Side-chain swaps in a nanobody directed at an acyl carrier protein

The target was an acyl carrier protein from Methylococcaceae: MDKNTVIAQLAAHLQHSAPEQTGELTPDTPLLDDWFAHSMEVIQMVLFLEQRFGIKLGDADISADNFETLDALSDFVLAKLAG

The starting nanobody, numbered sequentially along its chain, was: QVQLQESGGGLVQAGGSLRLSCAASGGTSDIAVMGWFRQAPGKEREFVAASSVRDDNTYYADSVRGRFTISRDNAKNTVYLEMNSLKPEDTAVYYCAALRMWRDGSGRKEISFFWGQGTQVTVSS

Modelled complex:
Amino acid sequence: MDKNTVIAQLAAHLQHSAPEQTGELTPDTPLLDDWFAHSMEVIQMVLFLEQRFGIKLGDADISADNFETLDALSDFVLAKLAG
Amino acid sequence: QVQLQESGGGLVQAGGSLRLSCAASGGTSDIAVMGWFRQAPGKEREFVAASSVRDDNTYYADSVRGRFTISRDNAKNTVYLEMNSLKPEDTAVYYCAALRMWRDGSGRKEISFFWGQGTQVTVSS
């Protein structure tokens, strides 16, 4: 699965889970202040990642570094799929 | 640095009730959400319920809505899950989870997430 496909799926999920957000969502858009403003959006993303990609997230995986942008989050997903 | 300790699991007959507890210790002041997930044998881990610490909102999976109640004791940093009208399909290991959200000294938003070790709930028919 290529990075652009992962980014598209993550973006589609965020648009669905945080419909009140109207700003542009690009691979570099900072997520933690706006798209993950409510803590439940982070929980929903964790569930989405595990169900959609069949990966398991441990304590260290759920971090600002991994969740800060679609670019970072997609790299994390690809690394989990490869391992 | 947050440690989560679950308790209250066990064996119960269908239609029965159980109350799970999860006590948080360590750096608990920034906990934004506490909640419960479960994993049945051979299935994916699924969300059960969550309580937002700051605004008292609660969230439930459709499969447990109306039967399970999440609550918190902020003085003890403890979340509870009251499980009523239990069904064999509720059999699973139940995991407590906590999400911390804070801003560091530079103003950057940080997150960290913690899982408990789990407590077994078995509902016999």

Every structure and binding outcome described here came from computation, and none was measured.

1. The predicted effect of I111→R and F113→N, both in CDR3, was strongly unfavorable. In the starting design, I111 had rested against the target's I62, S63 and F67, and F113 against its I43 and I62. The variant could not be placed reliably, perhaps because a charge and a polar amide suited this largely hydrophobic surface poorly. The starting design was retained.

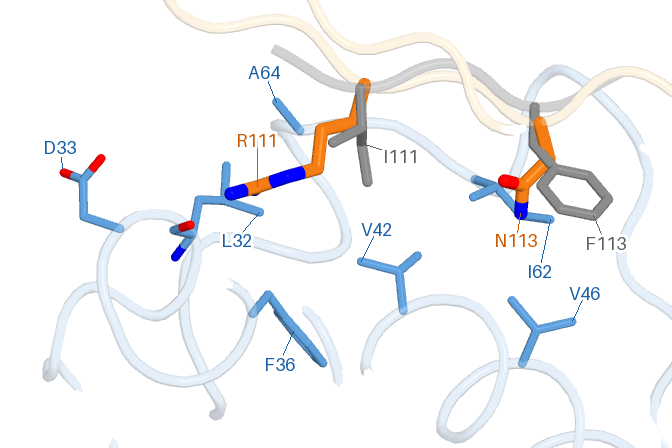
I111→R and F113→N, laid onto the earlier pose near target L32, V42, V46 and I62, with old side chains gray, new ones orange and target residues blue. Dashes in these pictures mark polar contacts in a single prediction; the text goes by what most predictions agree on, which may be fewer bonds.

2. For the CDR3 variant with L99→S, K109→R and F113→S, modelled binding fell far below the starting design. L99 had covered the target's helical S39, V42 and I43, whereas serine only grazed S39 and I43. S113 kept target I62 but lost I43, and the binder's W115 lost its hydrogen bond to the target's L57 backbone. R109 gained a salt bridge to target D33, which apparently could not offset the thinner hydrophobic packing.

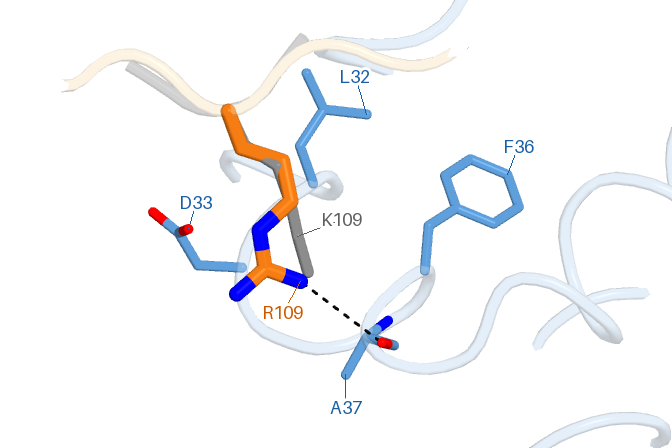
K109→R beside target L32, D33, F36 and A37.

3. Carrying S52→K in CDR2, the binder was expected to attach more firmly. Serine had made no persistent contact, and lysine only brushed the target's S39 and M40. Elsewhere, the binder's M101 gained packing against target H38, and K109 a hydrogen bond to the target's A37 backbone, so the benefit may have been indirect. This became the best design so far.

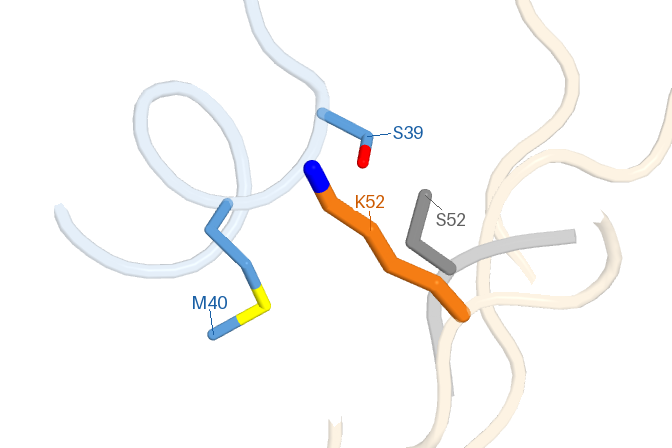
S52→K near target S39 and M40.

4. Together, the CDR3 swaps M101→K, K109→Q and F113→S had a severely adverse predicted effect. M101 had lain against target H38 and S39, K109 had hydrogen-bonded to the backbone of target L32, F36 and A37, and F113 had covered target I43 and I62. No dependable pose emerged. Lost hydrophobic bulk and the loss of lysine's charged tip at position 109 were both plausible causes.

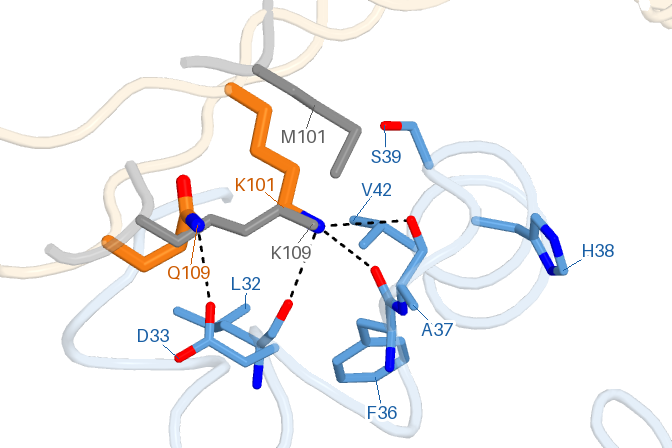
M101→K and K109→Q near target L32, F36, A37, H38 and S39.

5. With K109→R, S112→M and F113→Y in CDR3, computed binding was much poorer than for the best design so far. The binder's S112 had only skimmed target I62, while K109 and F113 held the contacts just described. The variant had no trustworthy placement. Each swap enlarged a side chain, so crowding was possible, although none was examined alone.

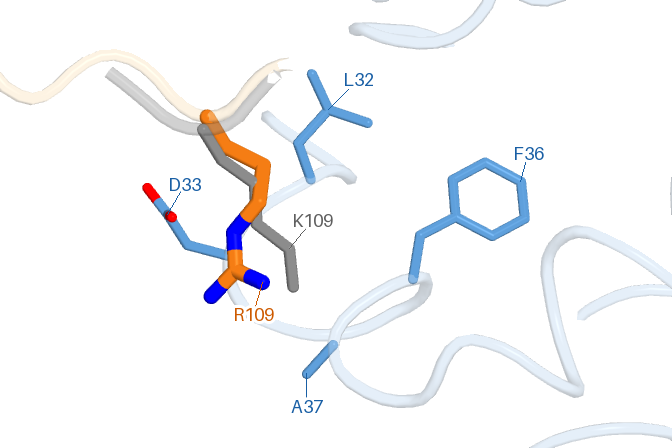
K109→R beside target L32, D33, F36 and A37.

6. A binder bearing R103→T, I111→P and F114→M in CDR3 was predicted to hold the target far less firmly. R103 had formed a salt bridge with target D33, I111 had packed against target S63 and F67, and F114 had lightly touched target D59. Again no credible pose was found. Threonine could not supply the charge, and proline may have distorted the loop.

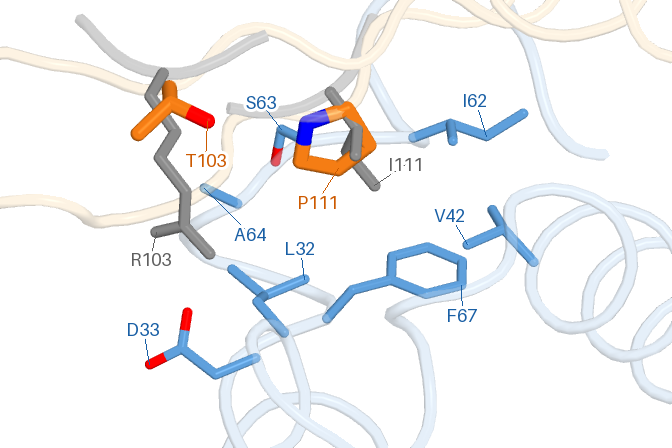
I111→P and R103→T near target D33, S63 and F67.

7. The modelled effect of Y59→F in CDR2 with S112→Y in CDR3 was very unfavorable. F59 packed against the target's M40 as tyrosine had, and Y112 exchanged serine's faint contact with target I62 for packing against target D59. These contacts did not explain so large a loss.

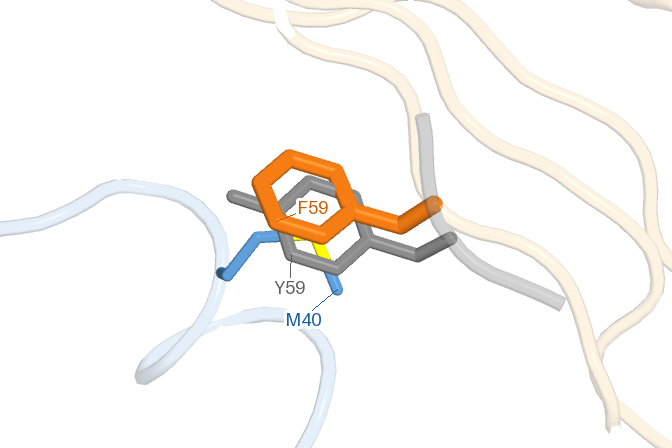
Y59→F against target M40.

8. For S112→Y, F113→Y and F114→M, consecutive swaps in CDR3, the prediction was a large loss against the best design so far. F113 had supplied the main packing in this stretch, on target I43 and I62, with its neighbors only grazing target I62 and D59. The variant could not be positioned with confidence. As in design 5, it combined a bulky residue at 112 with a hydroxyl at 113, either of which may have fitted badly.

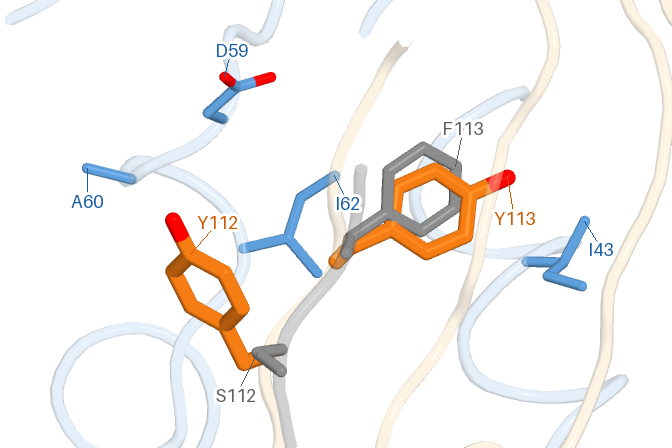
F113→Y and S112→Y near target I43, D59 and I62.

9. With D56→G in CDR2 and F113→M in CDR3, the binder was expected to attach more tightly. Binder position 56 made no lasting contact in either form. M113 preserved the packing on target I43 and I62, and the framework's W115 gained packing against target D59. Flexible methionine may have fitted better than a rigid ring, and removing a negative charge may have helped against an acidic target. Both swaps were carried forward.

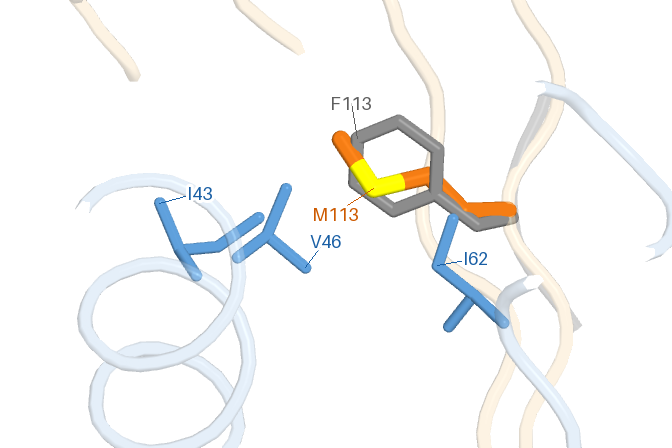
F113→M among target I43, V46 and I62.

10. The CDR3 swaps R100→L, D104→S and S112→A had a favorable computed effect. Binder positions 100 and 104 had no stable target contact before or after, and A112 brushed target I62 as serine had. The binder's W115 even lost its packing on target D59, so the contacts left the gain unexplained. This became the best design so far.

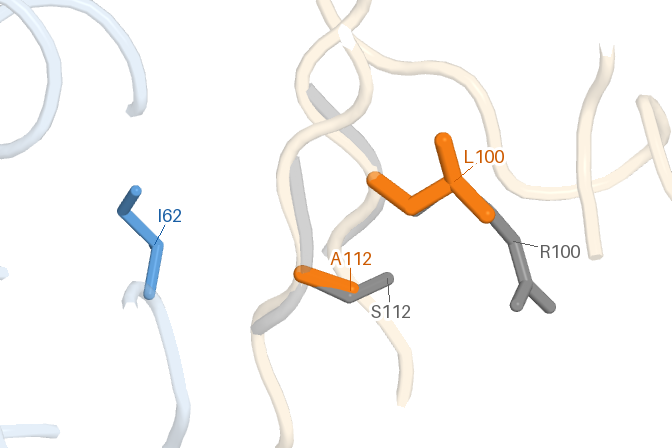
S112→A and R100→L, with target I62.

11. For R108→I with K109→F in CDR3, predicted binding dropped far below the best design so far. R108 had packed against the target's A64 and formed salt bridges with its helical D65 and E68, and isoleucine kept none of this. F109 still lay against target L32 but lost lysine's backbone hydrogen bonds. New packing of the binder's I111 on target L32 seemed a poor substitute for these polar contacts.

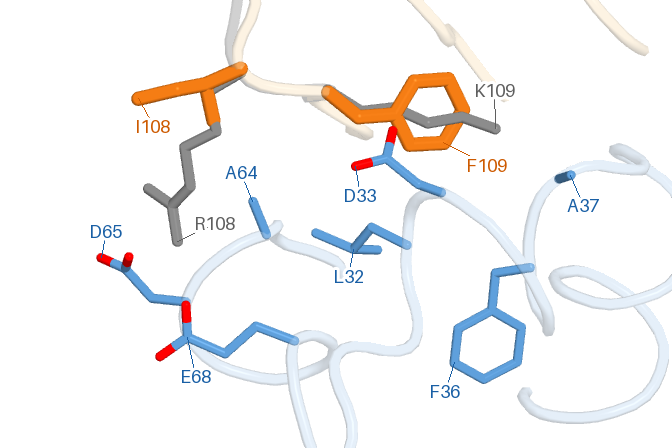
K109→F and R108→I near target L32, F36, A37, D65 and E68.

12. Carrying the lone reversion M113→F, the binder was predicted to attach less firmly. Methionine had reached both I43 and I62 of the target, whereas phenylalanine now packed only on I62. The framework's R45 also lost its packing on target K56, along with that close approach of like charges. This isolated swap supported methionine at 113, possibly because its flexible chain bridged the isoleucines more easily, and methionine was kept.

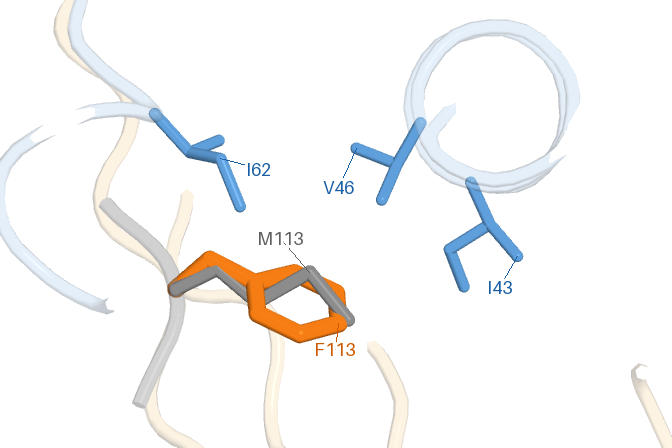
M113→F among target I43, V46 and I62.

13. The predicted effect of A50→L in CDR2 with R108→F and F114→E in CDR3 was markedly unfavorable. L50 maintained alanine's packing on target M40, but F108 lost the contacts with target A64, D65 and E68. F114 had packed against target D59, and glutamate now put a negative charge beside that aspartate. Lost attraction and added repulsion probably both contributed.

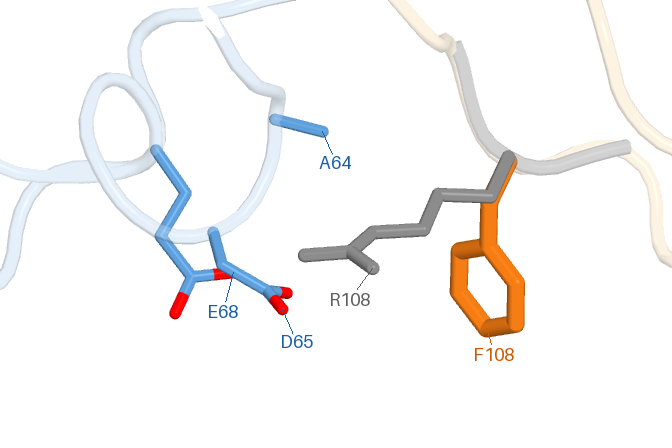
R108→F near target A64, D65 and E68.

14. For A32→E in CDR1, modelled binding was about level with the best design so far. Alanine and glutamate alike only skimmed the target's S39, suggesting a peripheral position. The binder's R45 gained a backbone hydrogen bond with target Q51, without evident benefit, and the swap was not carried forward.

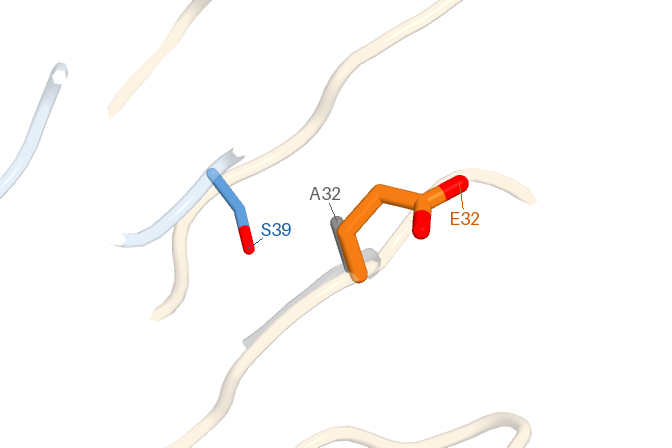
A32→E near target S39.

15. With L99→F and R108→K in CDR3, the binder was expected to attach much more weakly. F99 touched target S39, V42 and I43, as leucine had. K108 kept the salt bridge to target D65 but lost E68 and the packing on A64. Lysine may have lacked the reach of arginine's broad guanidinium group, though a poor fit of the ring at 99 could not be excluded.

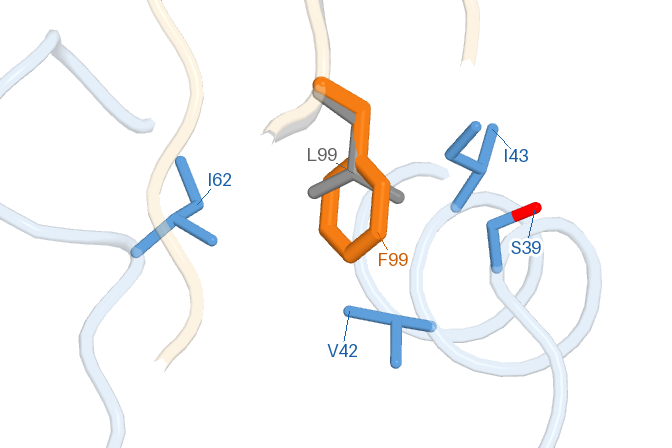
L99→F against target S39, V42, I43 and I62.

16. The computed effect of M101→F with R108→S in CDR3 was unfavorable. Phenylalanine widened methionine's contact with target S39 to include H38 and V42, while S108 lost all hold on target A64, D65 and E68. The decline was milder than in other designs that replaced R108, so the ring may have compensated in part, but it was never tried alone.

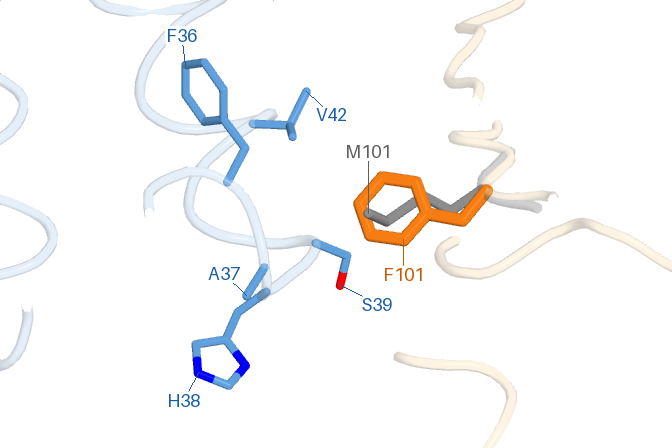
M101→F near target H38, S39 and V42.

17. For Y59→I in CDR2 with R103→K and R108→N in CDR3, the prediction was a steep loss. I59 still packed on target M40, but K103 no longer paired with target D33, nor N108 with D65 and E68. The binder's K109 also lost its hydrogen bond to the target's F36 backbone. Added packing by the binder's V33 on target S39 and M40, and by I111 on L32, apparently could not replace these interactions.

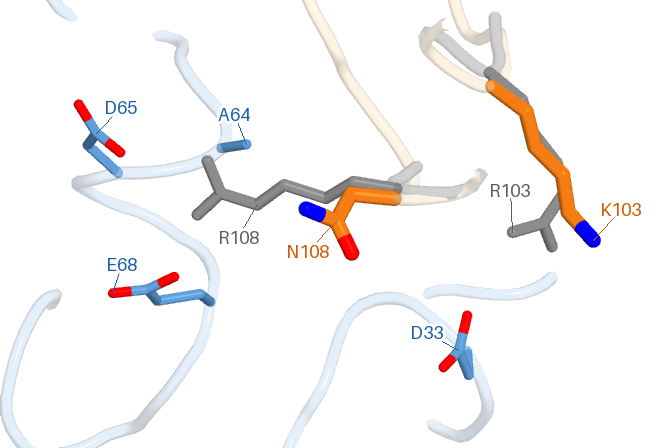
R108→N and R103→K near target D33, A64, D65 and E68.

18. Bearing Y59→K in CDR2 and F114→L in CDR3, the binder was predicted to attach far less firmly. K59 retained contact with target M40 and reached Q44, while L114 only grazed target D59, against which phenylalanine had packed. The binder's V33 and I111 gained the same packing as in design 17, but its framework Q39 and R45 lost their contacts with target K56. Removing both aromatic rings may have shifted how the binder sat.

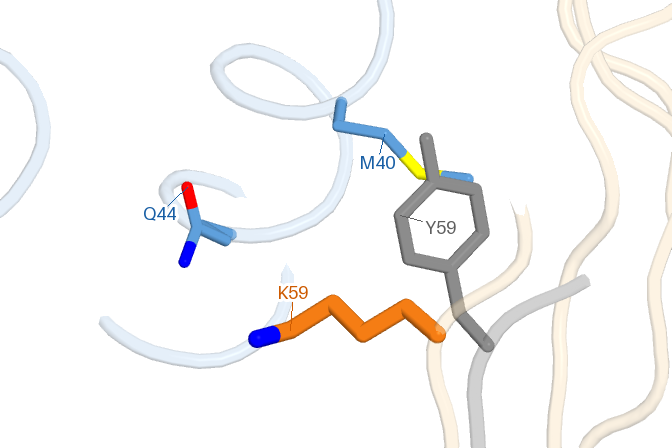
Y59→K beside target M40 and Q44.

Design 10 was the best overall, with a confidently modelled interface and predicted binding far better than at the start. It carried S52→K, D56→G, R100→L, D104→S, S112→A and F113→M.

Its sequence was: QVQLQESGGGLVQAGGSLRLSCAASGGTSDIAVMGWFRQAPGKEREFVAASKVRDGNTYYADSVRGRFTISRDNAKNTVYLEMNSLKPEDTAVYYCAALLMWRSGSGRKEIAMFWGQGTQVTVSS

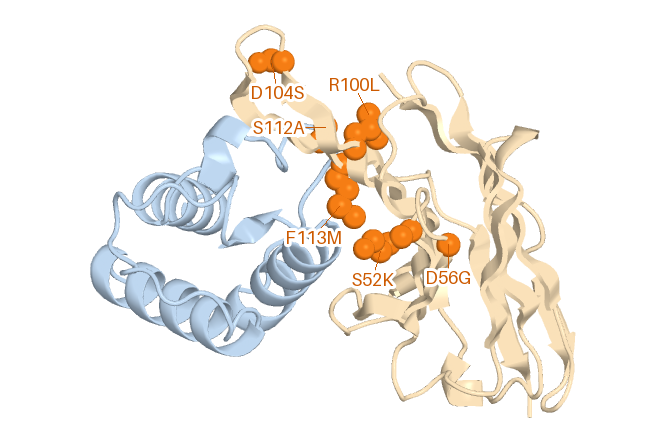
The whole final complex, with the target pale blue, the binder pale orange and side chains that differ from the start as orange spheres.

Against this target, the predictions favored a hydrophobic center bordered by basic side chains. The binder's L99, I111 and M113 covered target V42, I43, I62 and F67, with methionine preferred to phenylalanine at 113. Binder F37, F47, A50 and Y59 extended this cover over target M40, I43 and L47. Around it, binder R103 paired with target D33, R108 with D65 and E68, and R45 with E50, while K109 bonded to the backbone of target L32, F36 and A37. Binder F114 and W115 lay along the target's L57–D59 loop. Lysine at binder position 52 and a small residue at 112 were also favored.

The predictions argued against polar or charged residues at binder positions 99, 111 and 113, bulk at 112, and an acid facing target D59. Designs replacing R103, R108 or K109 all lost predicted binding, even when the charge was conserved, as did those replacing Y59 or F114. Because those swaps always came in combination, the case for each individual position remained an inference.